Mutating a nanobody against sporulation protein YabP

The target was sporulation protein YabP from Oscillospiraceae, possibly a single domain of it: MEEEKRHFITMENREKLTITEVEDVESFDEEKVVVYTSMGTMTVIGSEFRIHKLNVEDGQLVIEGEIDEIKYSQTRETSNQGGFFSRLFQ

The starting nanobody, numbered sequentially along its chain: QVQLVESGGGLVQAGGSLRLSCAASGITVSDAIMAWYRQDPGKQRALVARILIFGGTKYDDSVKGRFTISRDNAKNTVHLQMNSLKPEDTAVYYCNAFSLRTLRDYWGQGTQVTVSS

Co-folded model of the target and the binder:
């Protein structure tokens, strides 16, 4: 019995960002975070960033600060997220 | 107080191997992006290898397949295994830690690697 893993992001009050299926953290500073995820490289722009929680075993990263921009780059190479981004618009 | 202490440098013949070690205190290597940089005279430090929090590694193209970065969380150390050394690898090598807790870079004092023909 195998649970399907899904990449989610959840943002609360533009102050707390939860990211799942994190594969690694490329860089982290107070204004910019670059994270590898199962769905591509994710860049978060803002201010006063700090790590609230980092769980390597679960692939979870929680960032606190002020979130201004969330951007994916270098689309997933063979990703088949159903051909649409429905989970990000729910 | 954070301190990074490199060791394992020295003089070696081309084709030989060296293993650099970086002992950390005041910082936990598992909470940091760890890296090795090199510095040539008159140049800025250049990335040689780094290991990320989840274990992902990246290498400068000139050392791929010859060098291996690794982390030992139990000993709080980081290593650079340098195989098939070339005279071009001659430089001062520095251990670098970027702490995710403090968001600061920390540097060791450097260790000289000299590869003779």

All structures and outcomes here are computational predictions for the binding interface, not measurements.

Step 1. G56T + L100I changed the binder's CDR2 and CDR3. Gly56 had made a backbone hydrogen bond to target Asp24, while Leu100 lay against target Phe28 and Ile51. Due to this pair, the predicted interaction was reinforced, and the variant became the current lead. Thr56 kept the backbone bond and added side-chain hydrogen bonding and packing with Asp24. Ile100 touched only Ile51, and binder Arg50 gained a bond to the backbone of target Glu26. The richer polar network probably helped, though neither mutation was tested alone.

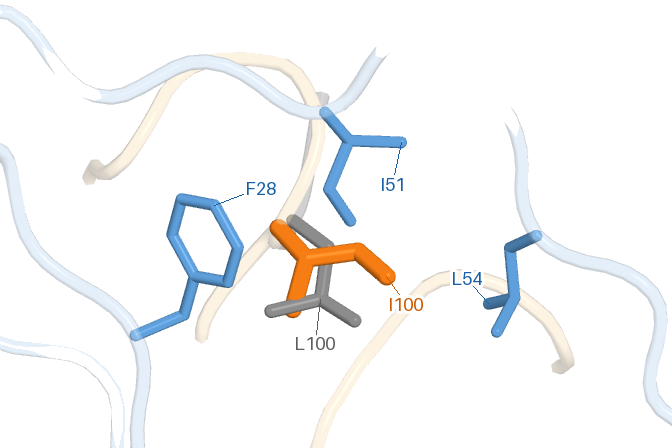
L100I near target Phe28, Ile51 and Leu54, with the old binder overlaid on the new pose, the old side chain gray, the new one orange and target residues blue. Throughout, dashed lines are the polar contacts of just the one model drawn; the text follows the consensus of the predictions, so the two can differ.

Step 2. F54D + I100V altered CDR2's Phe54, which covered target Val22, Glu23, Asp24, Leu54 and Val56, and Ile100, which touched target Ile51. With these applied, predicted binding weakened greatly, and the lead stood. No reliable complex emerged. A carboxylate seems ill suited to a patch of hydrophobic and acidic residues, although the smaller valine may have contributed.

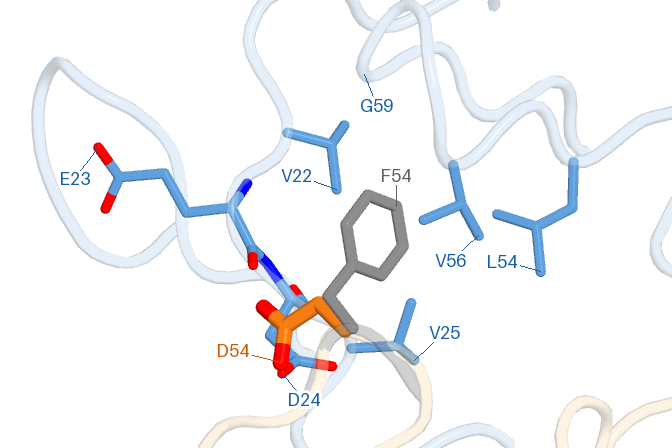
F54D overlaid on the earlier pose, near target Val22, Asp24, Leu54 and Val56.

Step 3. F98Y + R101F changed CDR3, where Phe98 rested on target Phe28 and Arg101 only grazed target Ile51. The prediction was that these mutations would improve binding, and both were carried forward. Tyr98 kept the packing and hydrogen-bonded to the Phe28 backbone, Phe101 lay across target Ile51 and Leu54, and binder Ile100 reached Phe28. Both the new bond and better coverage of this hydrophobic surface were plausible contributors.

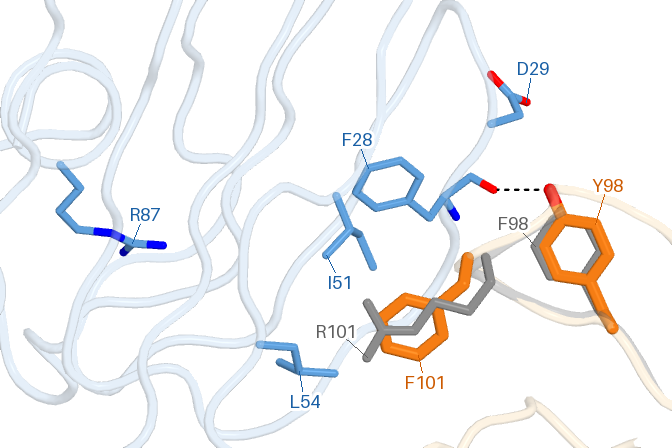
F98Y + R101F with target Phe28, Ile51 and Leu54.

Step 4. F54Y + Y98S replaced Phe54, whose patch on the target now included Gly59, and Tyr98, with its packing and bond to target Phe28. Versus the current lead, the variant was predicted to bind worse and was dropped. Tyr54 kept all but the Gly59 contact. Ser98 still touched Phe28 but lost the bond, and binder Leu103 left target Asp29 and Arg50. Despite new packing elsewhere, serine was probably too short to substitute for tyrosine.

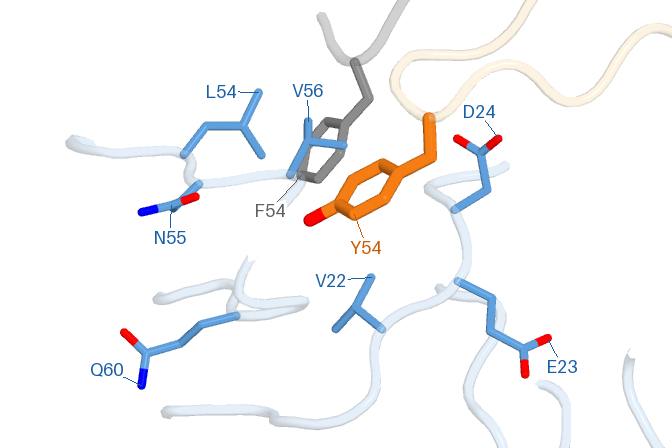
F54Y near target Val22, Asp24, Leu54 and Val56.

Step 5. I53V + F54M changed CDR2's Ile53, whose backbone bonded to target Asp24, and the patch-covering Phe54. The pair was expected to leave affinity about intact, so the lead remained. Val53 kept the bond and touched target Val25, while Met54 held most of the patch but missed target Leu54 and Gly59. Methionine apparently made an adequate hydrophobic substitute.

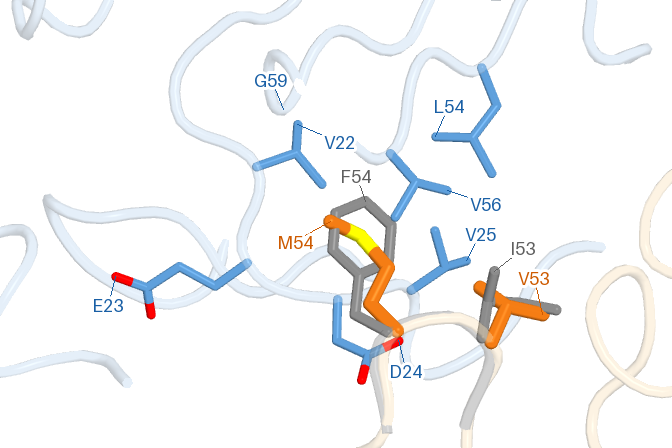
I53V + F54M with target Val22, Asp24, Val25 and Val56.

Step 6. F54M + D105E combined the same replacement of Phe54 with a change at CDR3's Asp105, which had no persistent target contact. The modelled interaction was essentially undisturbed, and neither mutation was kept. Met54 behaved as before and Glu105 stayed clear of the target, again suggesting that an aromatic ring was dispensable at binder position 54.

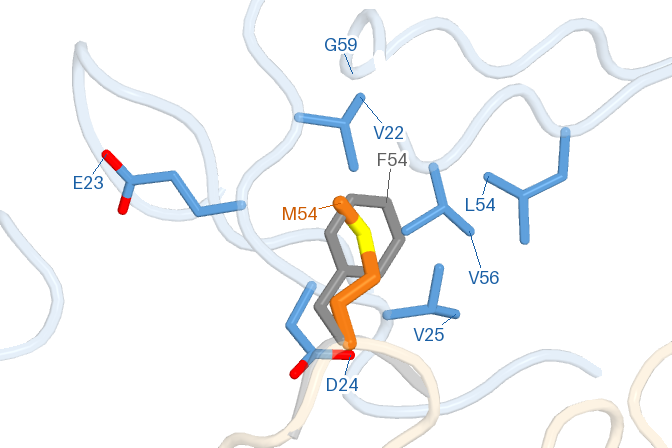
F54M against target Val22, Glu23, Asp24 and Val56.

Step 7. I33M + Y98V changed CDR1's Ile33, which brushed target Val25, Glu26 and Ser27, and Tyr98, bonded to target Phe28. When these were applied, predicted binding weakened sharply, and they were discarded. Both new side chains touched Phe28, but valine could not supply the hydrogen bond, and binder Arg50 lost its salt bridge and backbone bond to Glu26. Added hydrophobic contacts apparently could not repay those polar losses.

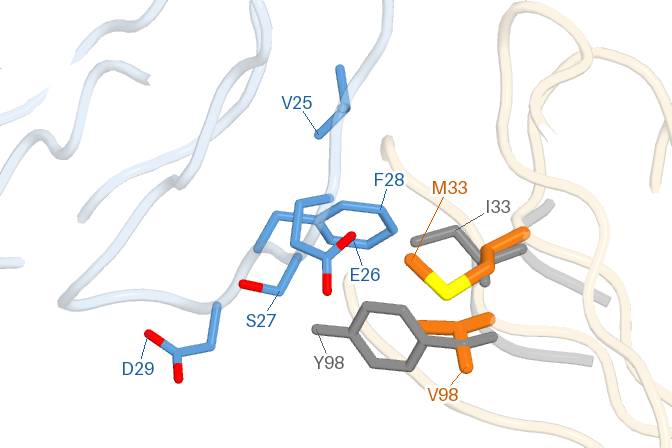
I33M + Y98V beside target Val25 to Asp29.

Step 8. L52K + I53D put charges into CDR2, where Leu52 leaned on target Asp24 and the Ile53 backbone bonded to it. If made, these mutations would probably compromise binding severely, so the lead was retained. The complex could not be modelled with confidence. Aspartate beside Asp24 may have been repelled, and burying either charge could be costly.

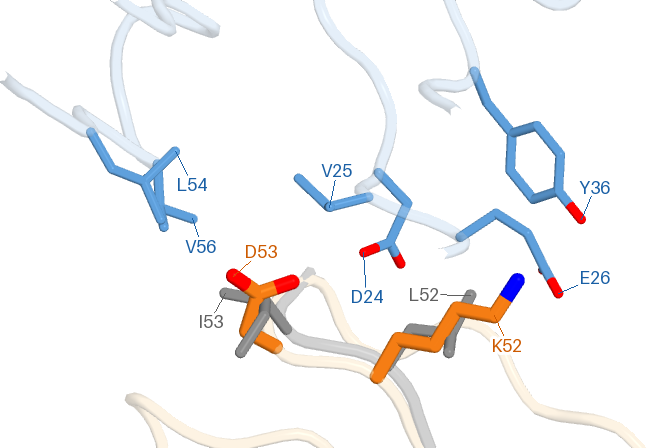
L52K + I53D overlaid on the earlier pose, near target Asp24, Val25 and Glu26.

Step 9. K58G + L103I replaced CDR2's Lys58, which salt-bridged target Glu26 and both bonded to and lay against target Tyr36, and CDR3's Leu103, which contacted target Phe28, Asp29, Glu30 and Arg50. Versus the current lead, predicted binding was about equal, and the lead stayed. Ile103 preserved those contacts, while Gly58 made none. The binder repositioned, its Leu52 reaching Glu26 and its Arg50 losing the Glu26 backbone bond. The contacts did not explain why these losses cost so little.

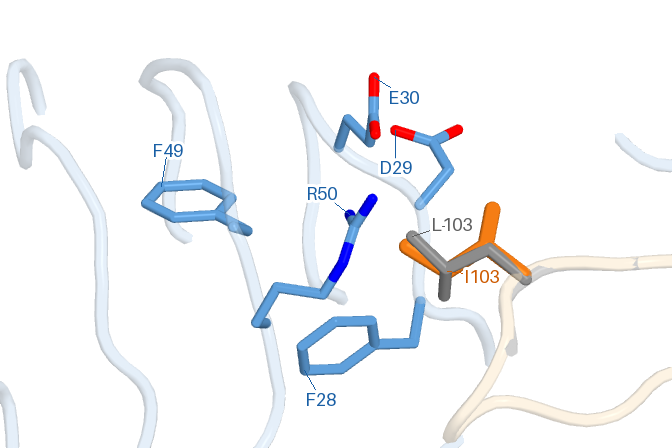
L103I near target Phe28, Asp29, Glu30 and Arg50, with the old binder overlaid on the new pose.

Step 10. L52F + L103R replaced Leu52, against target Asp24, and Leu103, against target Phe28 to Glu30 and Arg50. The pair was expected to lower affinity and was not kept. Phe52 extended to target Glu26, and Arg103 gained a salt bridge to Glu30 and a bond to the backbone of target Phe49. However, binder Arg50 and Lys58 both lost their salt bridges to Glu26, and Arg50 its backbone bond too, probably a poor exchange.

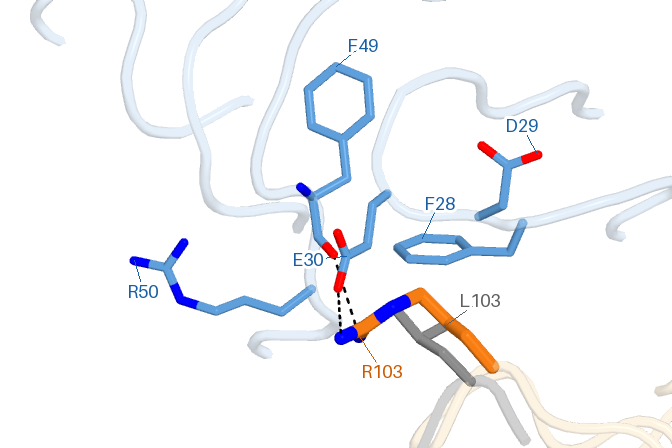
L103R with target Phe28, Glu30 and Phe49.

Step 11. R50Y + L52F changed CDR2's Arg50, the partner of target Glu26, and Leu52, beside target Asp24. Due to these mutations, the predicted interaction was undermined, leaving the lead in place. In an altered pose, Tyr50 merely skimmed target Arg87, while Phe52 spread over target Asp24, Glu26 and Tyr36, and binder Lys58 lost its Tyr36 packing. Aromatic bulk seemingly could not replace the charge pairing.

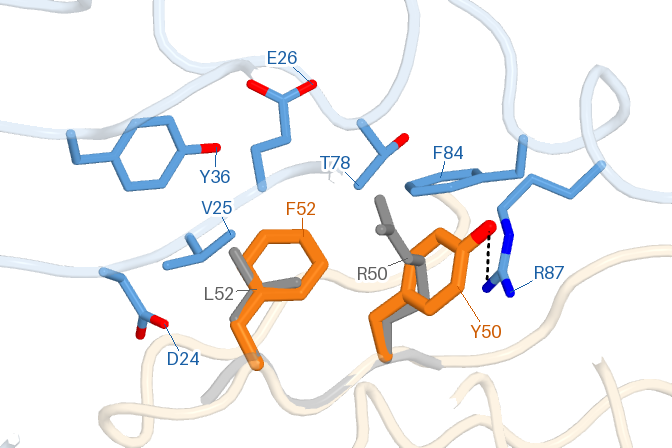
R50Y + L52F near target Asp24, Glu26, Tyr36 and Arg87, with the old binder overlaid on the new pose.

Step 12. I53N + L103D replaced Ile53, backbone-bonded to target Asp24, and Leu103, against target Phe28 to Glu30 and Arg50. With these applied, predicted binding fell steeply, and the variant was set aside. No trustworthy pose was found. Asp103 would have faced the acidic Asp29 and Glu30, a likely clash of charges, though losing the hydrophobic Ile53 may also have mattered.

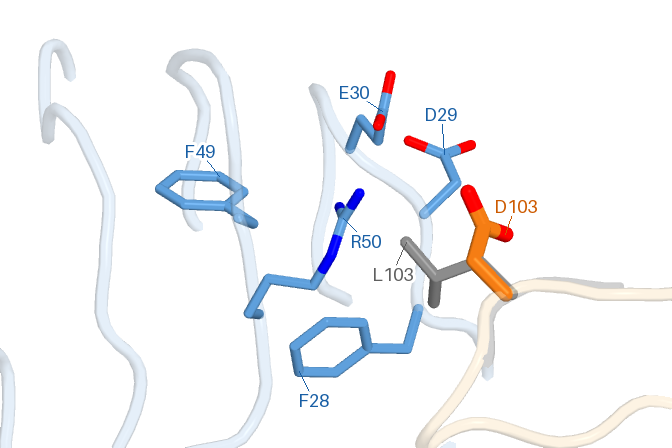
L103D overlaid on the earlier pose, near target Phe28, Asp29 and Glu30.

Step 13. I33H + L103R changed Ile33, lightly touching target Val25 to Ser27, and again Leu103, against target Phe28 to Glu30 and Arg50. The prediction was that binding would be compromised, so the lead held. His33 bonded to the Val25 backbone, and Arg103 repeated its links to target Glu30 and Phe49. Binder Arg50 again let go of target Glu26. That loss in both Arg103 variants suggested that reaching Glu30 came at the expense of Glu26.

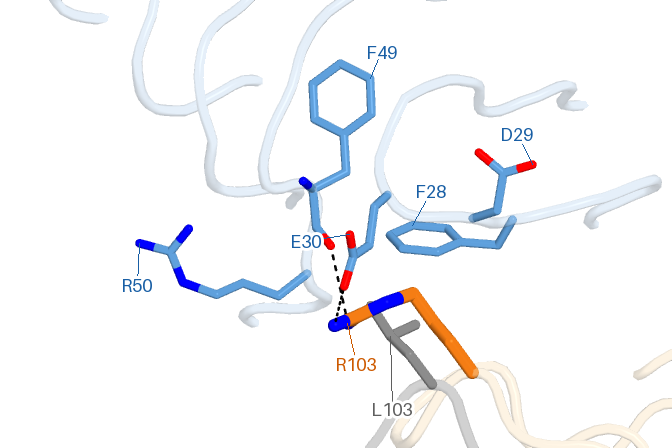
L103R beside target Asp29, Glu30 and Phe49.

Step 14. Y98H + L103F changed Tyr98 and Leu103, the binder residues that met target Phe28 along with Ile100. Versus the current lead, the variant was predicted to bind about equally well and was not adopted. His98 preserved the packing and backbone bond, supporting the idea that a hydrogen-bonding ring suited this position. Phe103 additionally reached target Phe49 and Ile51, and other binder residues gained packing, without evident benefit.

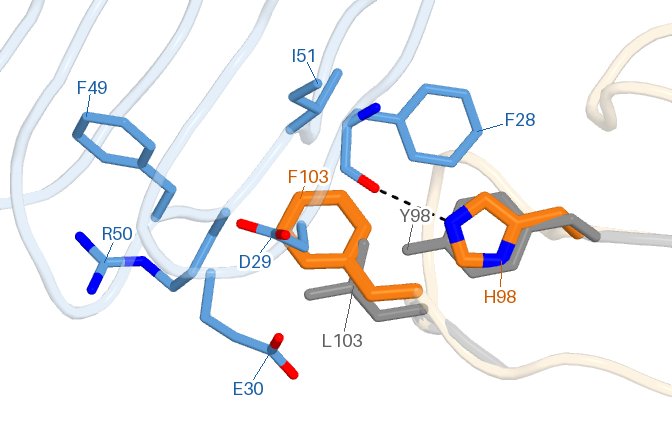
Y98H + L103F with target Phe28, Glu30, Phe49 and Ile51.

Step 15. I53V + S99D changed Ile53, backbone-bonded to target Asp24, and CDR3's Ser99, which had no lasting target contact. The pair was expected to raise affinity and became the current lead. Val53 kept the bond and touched target Val25, while Asp99 did not engage the target. Since Val53 had made the same contacts in the neutral step 5, they did not fully explain the gain. An indirect effect of Asp99 on its loop was possible.

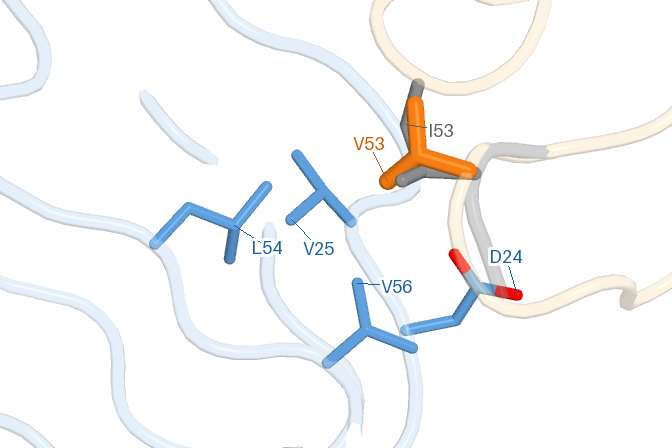
I53V with target Asp24 and Val25.

Step 16. T28L + F54M changed CDR1's Thr28, which made no regular target contact, and Phe54, over target Val22 to Asp24, Leu54 and Val56. The computed interaction was largely undisturbed, and the lead was unchanged. Binder Leu28 remained uninvolved and Met54 again missed target Leu54, a contact that appeared expendable.

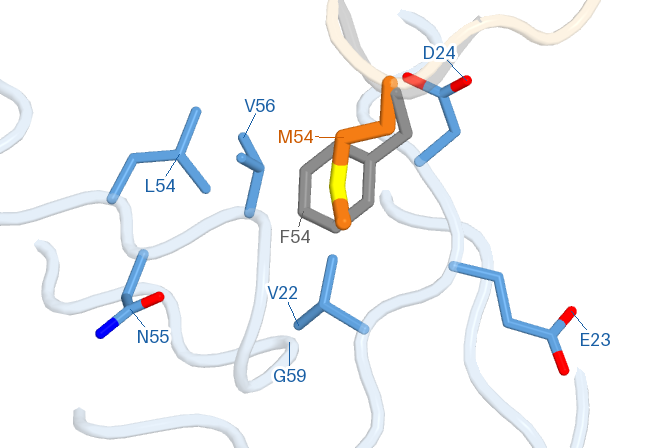
F54M near target Val22, Asp24, Leu54 and Val56.

Step 17. R50K + F54P replaced the binder's Arg50, bonded to the side chain and backbone of target Glu26, and Phe54, which combined packing with a backbone bond to target Asp24. When these were applied, predicted binding weakened drastically, and both were dropped. Lys50 kept only the salt bridge, and Pro54 touched only target Asp24 and Val56. Proline lacks an amide hydrogen, and both it and Val53 lost their Asp24 bonds. This probably outweighed a new backbone bond between Val53 and target Val25.

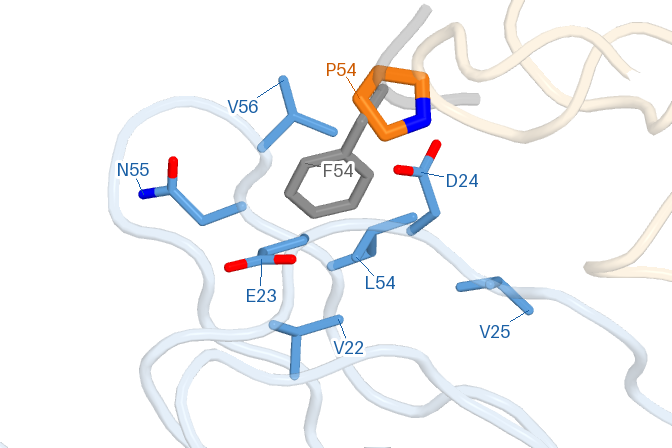
F54P near target Val22, Asp24, Val25 and Val56.

Step 18. L52V + T56D changed Leu52, resting on target Asp24, and Thr56, hydrogen-bonded to it. If made, these mutations would probably compromise binding badly, so the lead stood. Val52 touched target Asp24 and Glu26. Asp56 kept the backbone bond and salt-bridged target Arg76, but lost the side-chain bond and sat close to the like-charged Glu26. Binder Lys58 also lost its packing with target Tyr36. Repulsion and the missing hydroxyl were the likeliest causes.

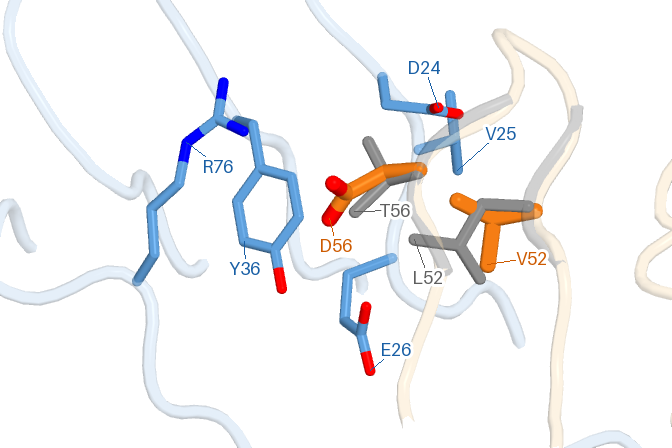
L52V + T56D near target Asp24, Glu26, Tyr36 and Arg76, with the old binder overlaid on the new pose.

The best design was the lead from step 15, carrying I53V + G56T + F98Y + S99D + L100I + R101F. It was predicted to bind far better than the start, with a confidently modelled interface: QVQLVESGGGLVQAGGSLRLSCAASGITVSDAIMAWYRQDPGKQRALVARILVFGTTKYDDSVKGRFTISRDNAKNTVHLQMNSLKPEDTAVYYCNAYDIFTLRDYWGQGTQVTVSS

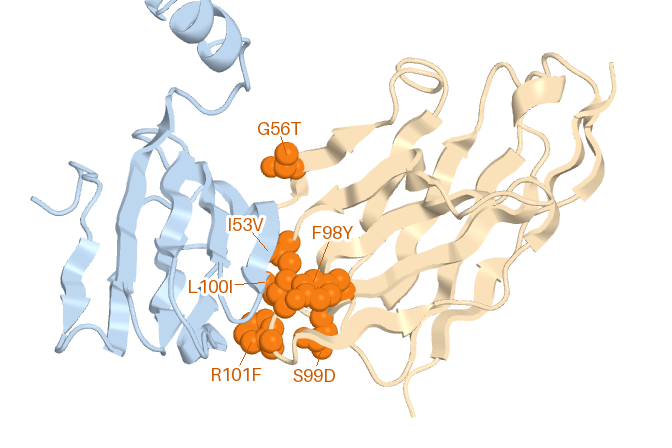
The final complex, with the target pale blue, the binder pale orange and side chains that differ from the start shown as orange spheres.

The predictions favored a binder that held the target's acidic strand with CDR2 and covered its neighboring hydrophobic surface with CDR3. Target Asp24 was best met by backbone bonds from binder positions 53 to 56, with leucine at 52, valine or isoleucine at 53, phenylalanine or methionine at 54, and threonine at 56. Target Glu26 favored arginine at binder position 50, whereas Lys58 seemed dispensable. Around target Phe28, Ile51 and Leu54, the models preferred a hydrogen-bonding ring at 98 and hydrophobic side chains at 100, 101 and 103.

Because mutations came in pairs, the warnings remain inferences. The predictions disfavored aspartate at binder positions 53, 54, 56 and 103, proline at 54, small side chains at 98, and new contacts gained at the cost of the salt bridge between binder Arg50 and target Glu26.